Editing a nanobody against a Leptospira anti-sigma factor antagonist

The target is an anti-sigma factor antagonist from Leptospira: MEITVQDDIHIIKIAGSILQSDSEELDRNLSEHNFDPSPKIIIDLTEVNHICSTALGIIVSYKKKFKSAEGDIIIVINDEDLLQLFEITMLDKVFKIVPNIEDAFDEFKLNP

The starting nanobody, numbered sequentially along its chain: QLQLVESGGGLVQAGGSLRLSCTASGSVDIMGWFRQGPGKEREFVASIDVGDGFTYYADSVKGRFTISRDNAKNTLYLQMNSLKSEDTAVYYCAAVGNGHDLRVRLHWGKGTRVTVSS

Every structure and binding effect here is computed rather than measured.

Is binding lost with G32Y and V104L? Result: Yes, predicted binding declines sharply. Originally, binder Gly32 grazes target Ile88, while binder Val104, in the CDR3 loop, makes a backbone hydrogen bond with target Ile51 and rests against Cys52, Ser53 and Leu85. The variant cannot be placed reliably on the target. Tyrosine may crowd the interface, but either edit could be responsible.

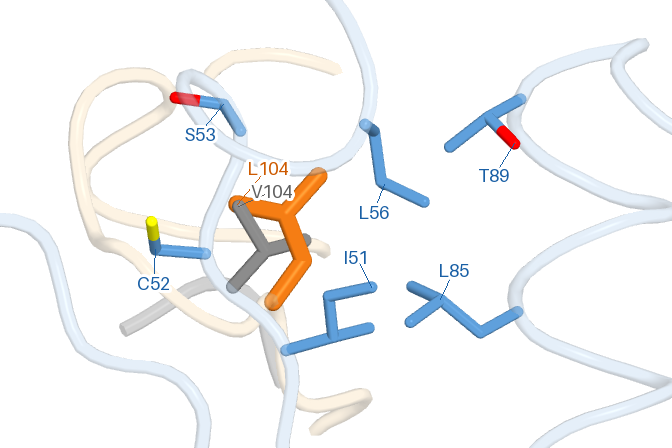
V104L overlaid on the earlier pose, with the old side chain gray, the new one orange, and target residues including Ile51 and Leu85 blue. Here and below, any dashes link polar atoms that lie close in one sampled model; a bond that most other predictions lack is treated as absent in the text.

Are S47G and L106R a help, a hindrance, or neither? Result: A major hindrance to predicted binding. Binder Ser47 only brushes target Ile88, but binder Leu106 lies against Gln84, Leu85 and Ile88 on a target helix. No dependable pose emerges after the edits, perhaps because charged arginine suits that largely greasy surface poorly.

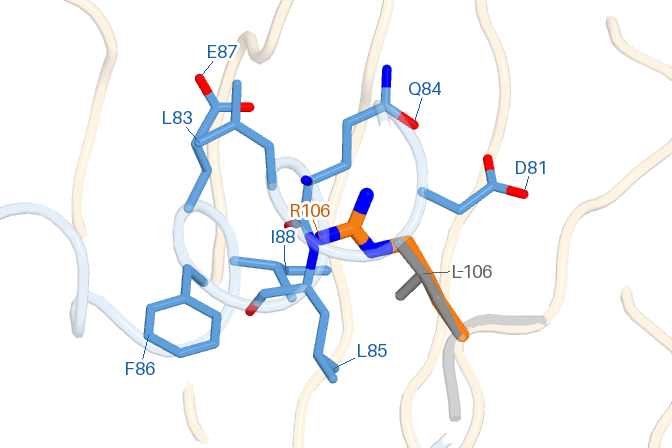
L106R overlaid on the earlier pose, beside target Gln84, Leu85 and Ile88.

Do M31E and V96W improve on the best design so far? Result: No, they are a large predicted step backward. Binder Met31 and Val96 both lightly touch target Ile88, and the valine also skims Leu85 and Thr89. With a new charge and a bulky ring here, the binder has no convincing placement. Either could disturb the local packing.

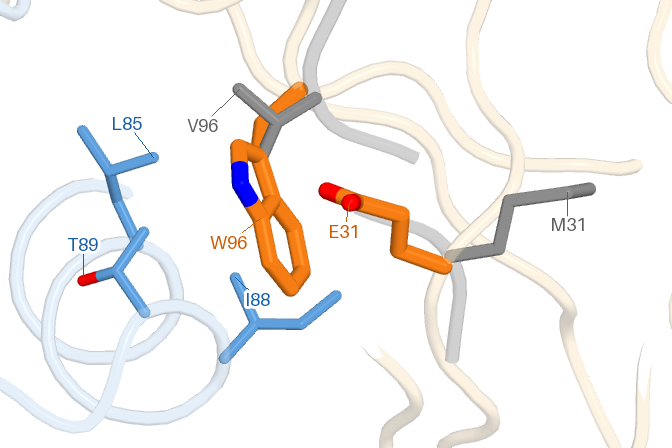
V96W and M31E overlaid on the earlier pose, with target Leu85, Ile88 and Thr89.

Does binding suffer with S47L and V104W? Result: Yes, modelled binding falls steeply. Both edits add bulk, at binder Ser47 beside target Ile88 and at binder Val104 against target Cys52, Ser53 and Leu85. The pose becomes uncertain, suggesting that at least one site lacks the room.

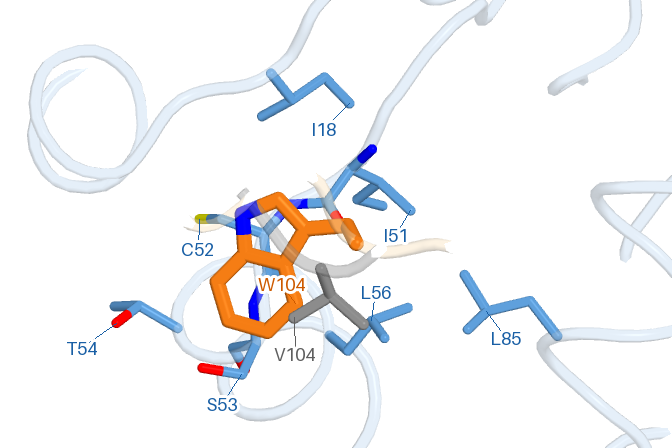
V104W overlaid on the earlier pose, near target Ile51, Cys52, Ser53 and Leu85.

What is the verdict on I30V: help, hindrance, or neither? Result: Neither, really, for predicted binding. Binder Ile30, in CDR1, meets target Ile88 and Thr89. Valine, one carbon smaller, keeps only Ile88, so the Thr89 contact appears dispensable. The starting sequence remains the best design so far.

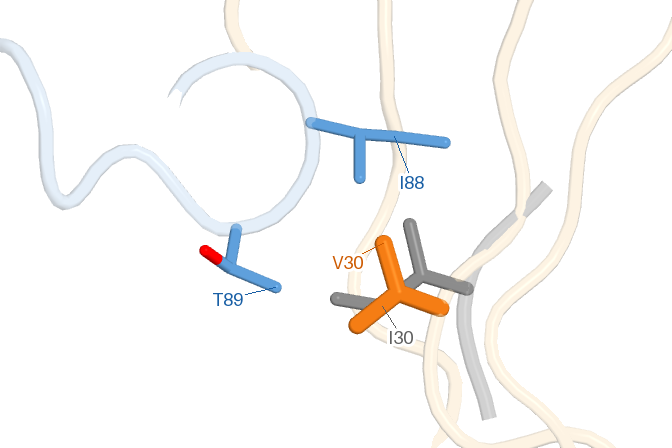
I30V beside target Ile88 and Thr89.

Is the variant with R103L and V104L an improvement? Result: Yes, a large predicted improvement, and both edits carry forward. Binder Arg103 leans only on target His50, whereas Leu103 also reaches Leu19, Ile51 and Cys52. Binder Leu104 keeps valine's backbone bond and packing partners, and binder Val96 now settles against target Leu85 and Ile88.

Leucine plausibly suits the mostly nonpolar patch facing position 103 better than arginine does, although neither edit is tested alone. Since leucine fits at 104 here, G32Y becomes the likelier culprit in the first trial.

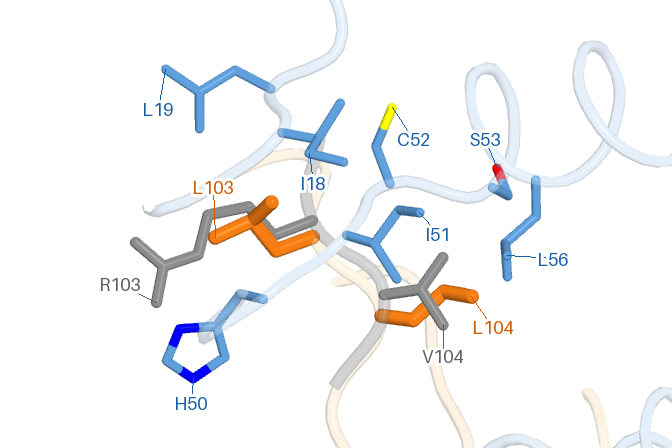
R103L and V104L with target Leu19, His50, Ile51, Cys52 and Ser53.

Is binding lost with A95V? Result: No, it is predicted to be preserved. Binder Ala95, at the base of CDR3, has only a glancing contact with target Ile88, and valine makes no lasting contact at all. Its extra carbons seem to offer the target nothing, and alanine stays.

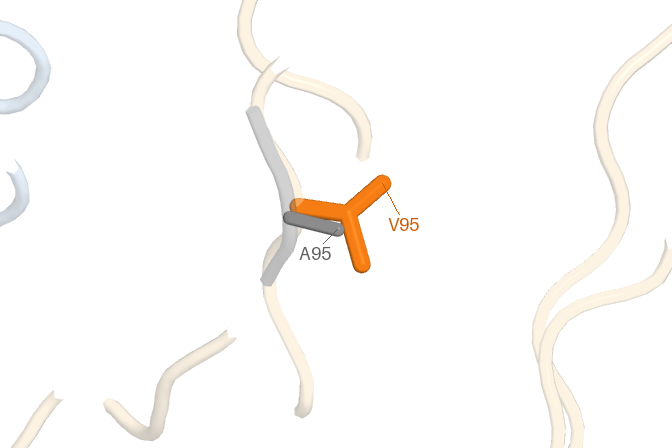
A95V, with no target residue near enough to draw.

Do I30W and L103N help, hinder, or do neither? Result: They severely hinder computed binding. A large ring replaces binder Ile30 against target Ile88 and Thr89, while a polar amide replaces binder Leu103 against target Leu19 and His50 through Cys52. No reliable pose remains. Crowding, lost hydrophobic packing or both could explain it.

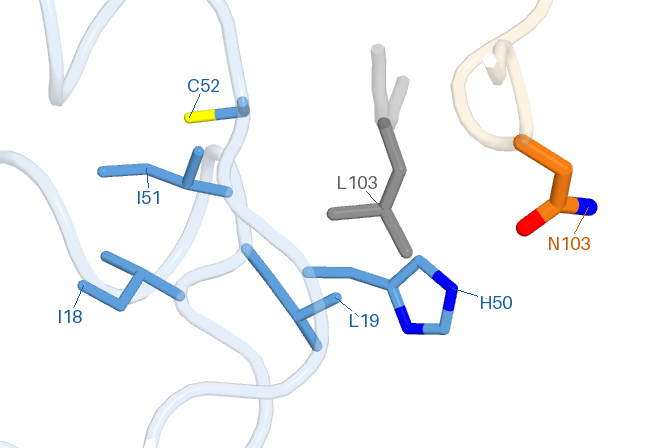
L103N overlaid on the earlier pose, near target Leu19, His50, Ile51 and Cys52.

Do A94Y and L102N make a better design? Result: No, predicted binding is far worse. Binder Ala94 hardly reaches target Ile88, and binder Leu102 just skims target Gln20 and Cys52, yet the variant has no trustworthy placement. With so little contact to lose, one possibility is that tyrosine cannot fit into alanine's space.

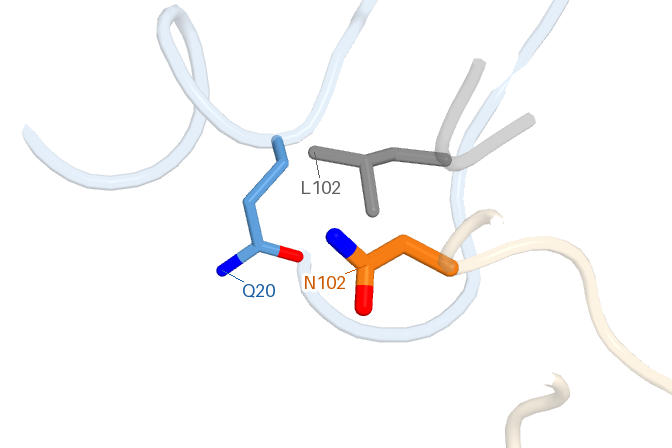
L102N near target Gln20.

Does binding decline with Y56D and L106Y? Result: Yes, it is predicted to decline greatly. Binder Tyr56 lies against target Met90 and Lys93 and hydrogen bonds to Asp92. Aspartate removes the ring and could repel Asp92, while tyrosine may be too large where binder Leu106 meets target Gln84 and Ile88. The new pose is too uncertain to check either idea.

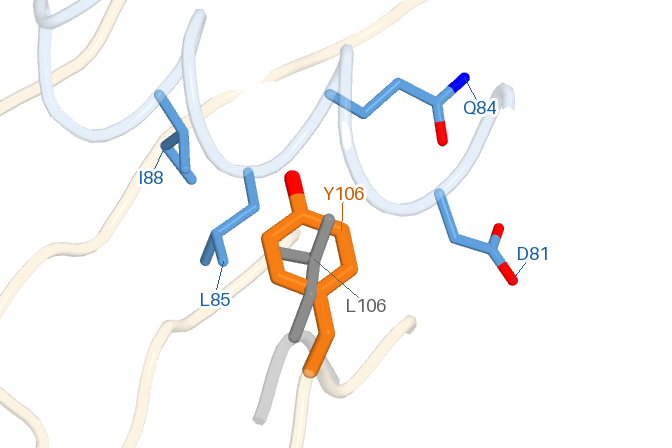
L106Y overlaid on the earlier pose, with target Asp81, Gln84, Leu85 and Ile88.

With binder Leu103 and Leu104 in place, is I30V a help, a hindrance, or neither? Result: Neither, as predicted binding is about level. Valine again keeps target Ile88 and gives up Thr89. Binder Tyr56 also loses its bond to target Asp92, and binder Val96 its packing with target Ile88, at little apparent cost. Isoleucine stays.

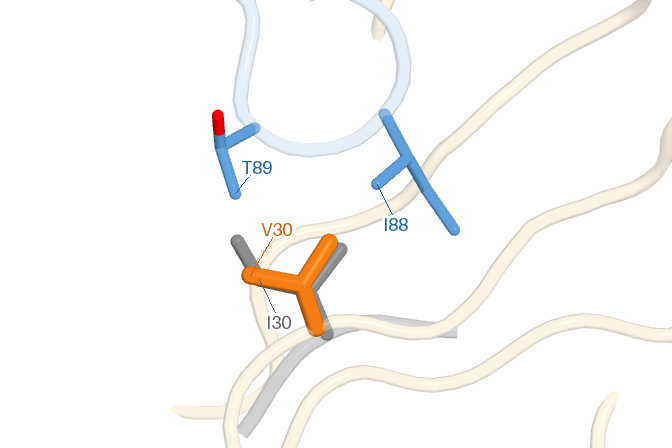
I30V with target Ile88 and Thr89.

Is L102G an improvement over the best design so far? Result: Yes, predicted binding improves, and the edit is kept. Binder Leu102 brushes target Gln20 and Cys52, and glycine touches Cys52 and Ser53 just as lightly, so the contacts do not explain the gain. Glycine allows backbone angles that leucine disfavors, which may help CDR3 settle.

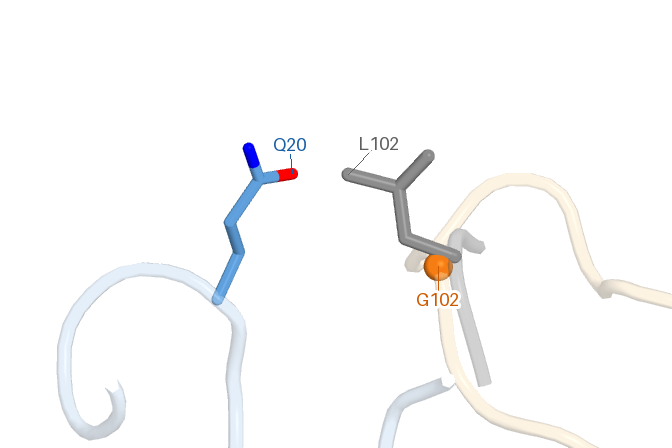
L102G near target Gln20.

Is binding lost with L103N and L104Y? Result: Yes, modelled binding declines. Binder Leu103 covers target Ser17, Leu19 and His50 through Cys52, and asparagine holds none of these steadily. Binder Tyr104 reaches target Leu56 but loses the backbone bond to Ile51.

Elsewhere, binder Asp101 picks up target Leu19 and Gln20, binder Tyr56 switches its hydrogen bond from target Asp92 to Lys93, and packing around target Ile88 thins. The new contacts apparently fail to make up for the losses.

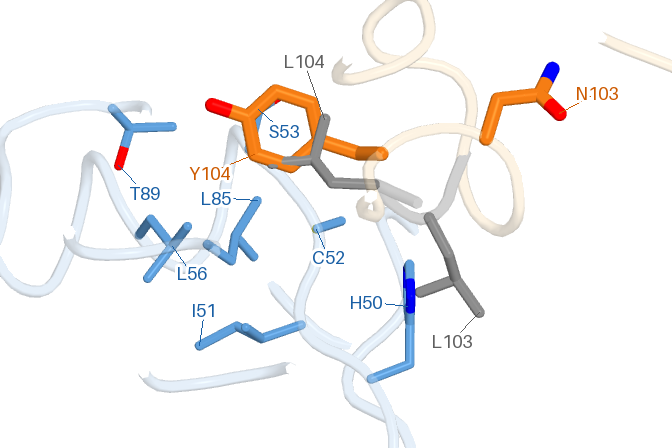
L103N and L104Y with target His50, Ile51, Leu56 and Leu85.

Are V96I and L103T a help, a hindrance, or neither? Result: Neither, according to the prediction. Binder Ile96 keeps valine's contacts with target Leu85 and Ile88, while binder Thr103 retains only target His50 and Ile51, and binder Leu104 loses target Leu85. Neighbors may compensate, since binder Asp101 now meets target Leu19 and binder Arg105 hydrogen bonds to target His50. Neither edit is kept.

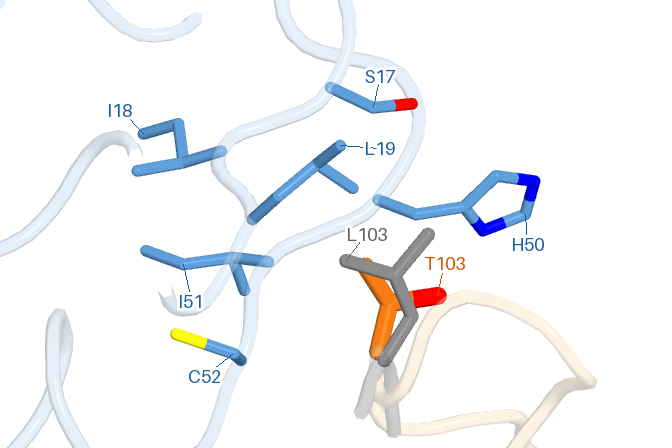
L103T beside target Ser17, Leu19, His50 and Ile51.

Does N98I improve on the best design so far? Result: No, predicted binding is on par. Binder Asn98, in CDR3, has no persistent target contact, and isoleucine merely grazes target Ser53. That probably buries too little surface to matter, and asparagine stays.

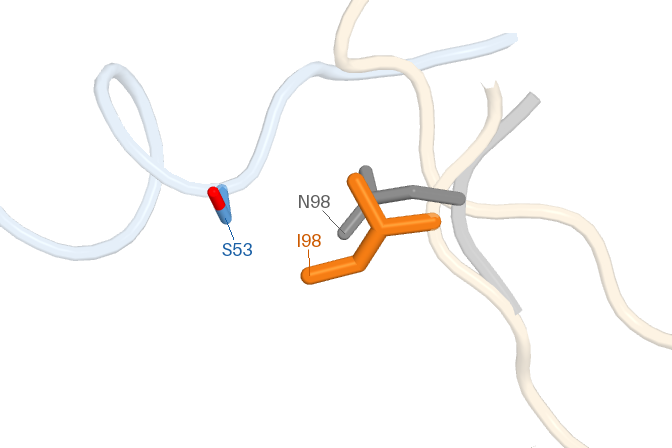
N98I near target Ser53.

Does binding suffer with V96F and G102M? Result: Yes, computed binding drops sharply. Binder Val96 contacts target Leu85 and Ile88, but phenylalanine keeps only Leu85. Binder Met102 just skims target Gln20 and Cys52, and neighboring binder Leu103 loses target Ser17, Ile51 and Cys52. The added bulk, the loss of glycine's flexibility or both may displace the loop.

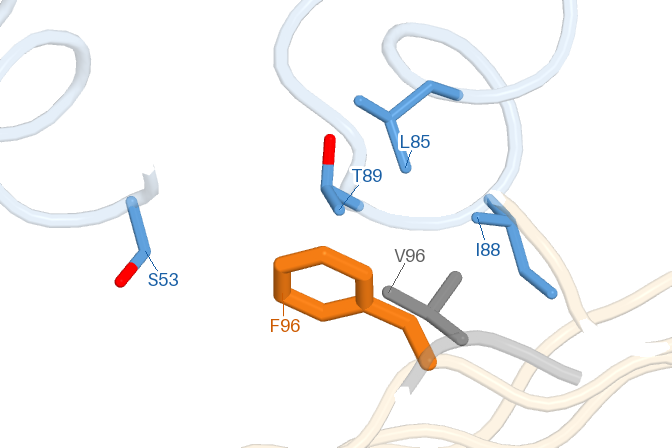
V96F with target Ser53, Leu85, Ile88 and Thr89.

What is the verdict on F54I: help, hindrance, or neither? Result: Neither, with predicted binding about the same. Binder Phe54, in CDR2, rests on target Met90, and so does isoleucine. This hydrophobic contact seems not to require a ring, but with no gain, phenylalanine stays.

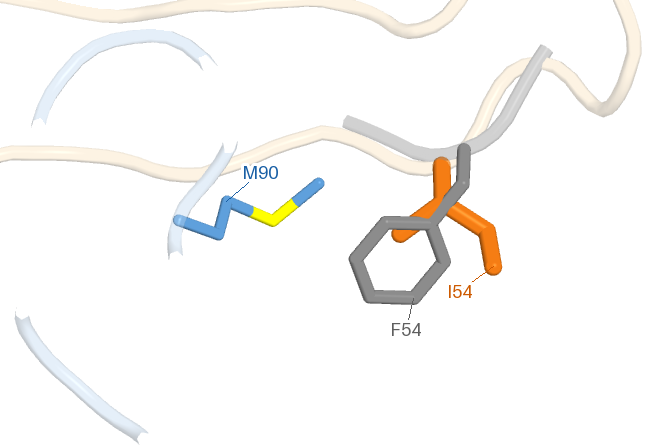
F54I beside target Met90.

Is the variant with G97T and N98I an improvement? Result: Yes, predicted binding improves, and both edits are kept. Neither glycine nor threonine at binder position 97 holds a target contact, and binder Ile98 adds only a light touch on target Ser53. However, binder Gly102 gains a backbone hydrogen bond with Ser53, and binder Leu106 regains target Leu85.

Because N98I alone changes little, G97T appears to matter, by itself or together with N98I. Threonine restricts the backbone more than glycine and may steady a favorable loop shape.

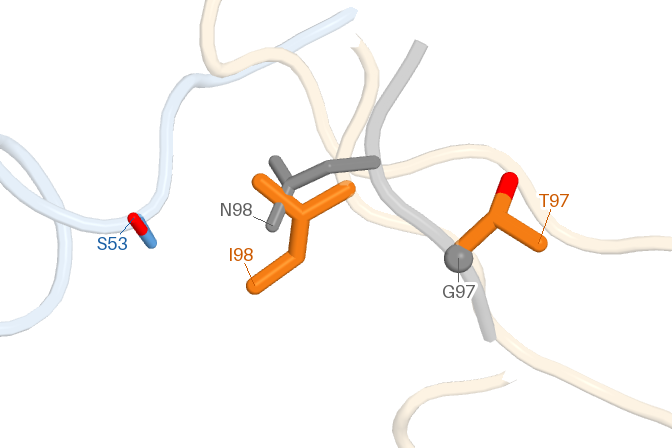
G97T and N98I near target Ser53.

The best design overall carries G97T, N98I, L102G, R103L and V104L. It has a confidently modelled interface and is predicted to bind far better than the start.

Its sequence is: QLQLVESGGGLVQAGGSLRLSCTASGSVDIMGWFRQGPGKEREFVASIDVGDGFTYYADSVKGRFTISRDNAKNTLYLQMNSLKSEDTAVYYCAAVTIGHDGLLRLHWGKGTRVTVSS

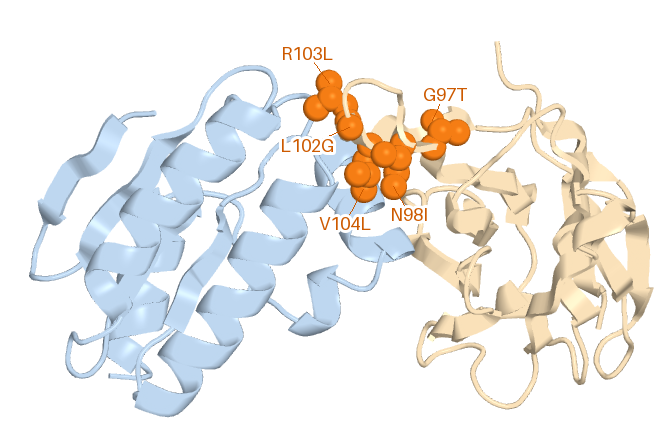
The final complex, with the target pale blue, the binder pale orange, and side chains that differ from the start as orange spheres.

The predictions favor a binder that covers two neighboring, largely hydrophobic patches. One centers on target Leu85 and Ile88, met by binder Ile30, Phe34, Phe44, Val96 and Leu106, with binder Ser47 hydrogen bonding to the backbone of Ile88. Valine or isoleucine serves at both 30 and 96. At the edges, binder Trp108 meets target Gln84, while binder Tyr56 and either phenylalanine or isoleucine at 54 cover target Met90.

The other patch takes in target Leu19 and His50 through Ser53. Here the predictions favor leucines at binder positions 103 and 104, glycine at 102, and backbone hydrogen bonds to target Ile51 and Ser53. Threonine is tolerated at 103 alongside V96I. Binder Thr97 with Ile98 helps despite little direct contact, suggesting that loop shape matters too.

The changes to avoid are less certain, because each comes paired with another edit. Predicted binding is worse in every variant that puts an aromatic ring at binder position 30, 32, 94, 96, 104 or 106, a charge at 31, 56 or 106, or asparagine at 103. Compact nonpolar side chains look like the safer choice at the center of this interface.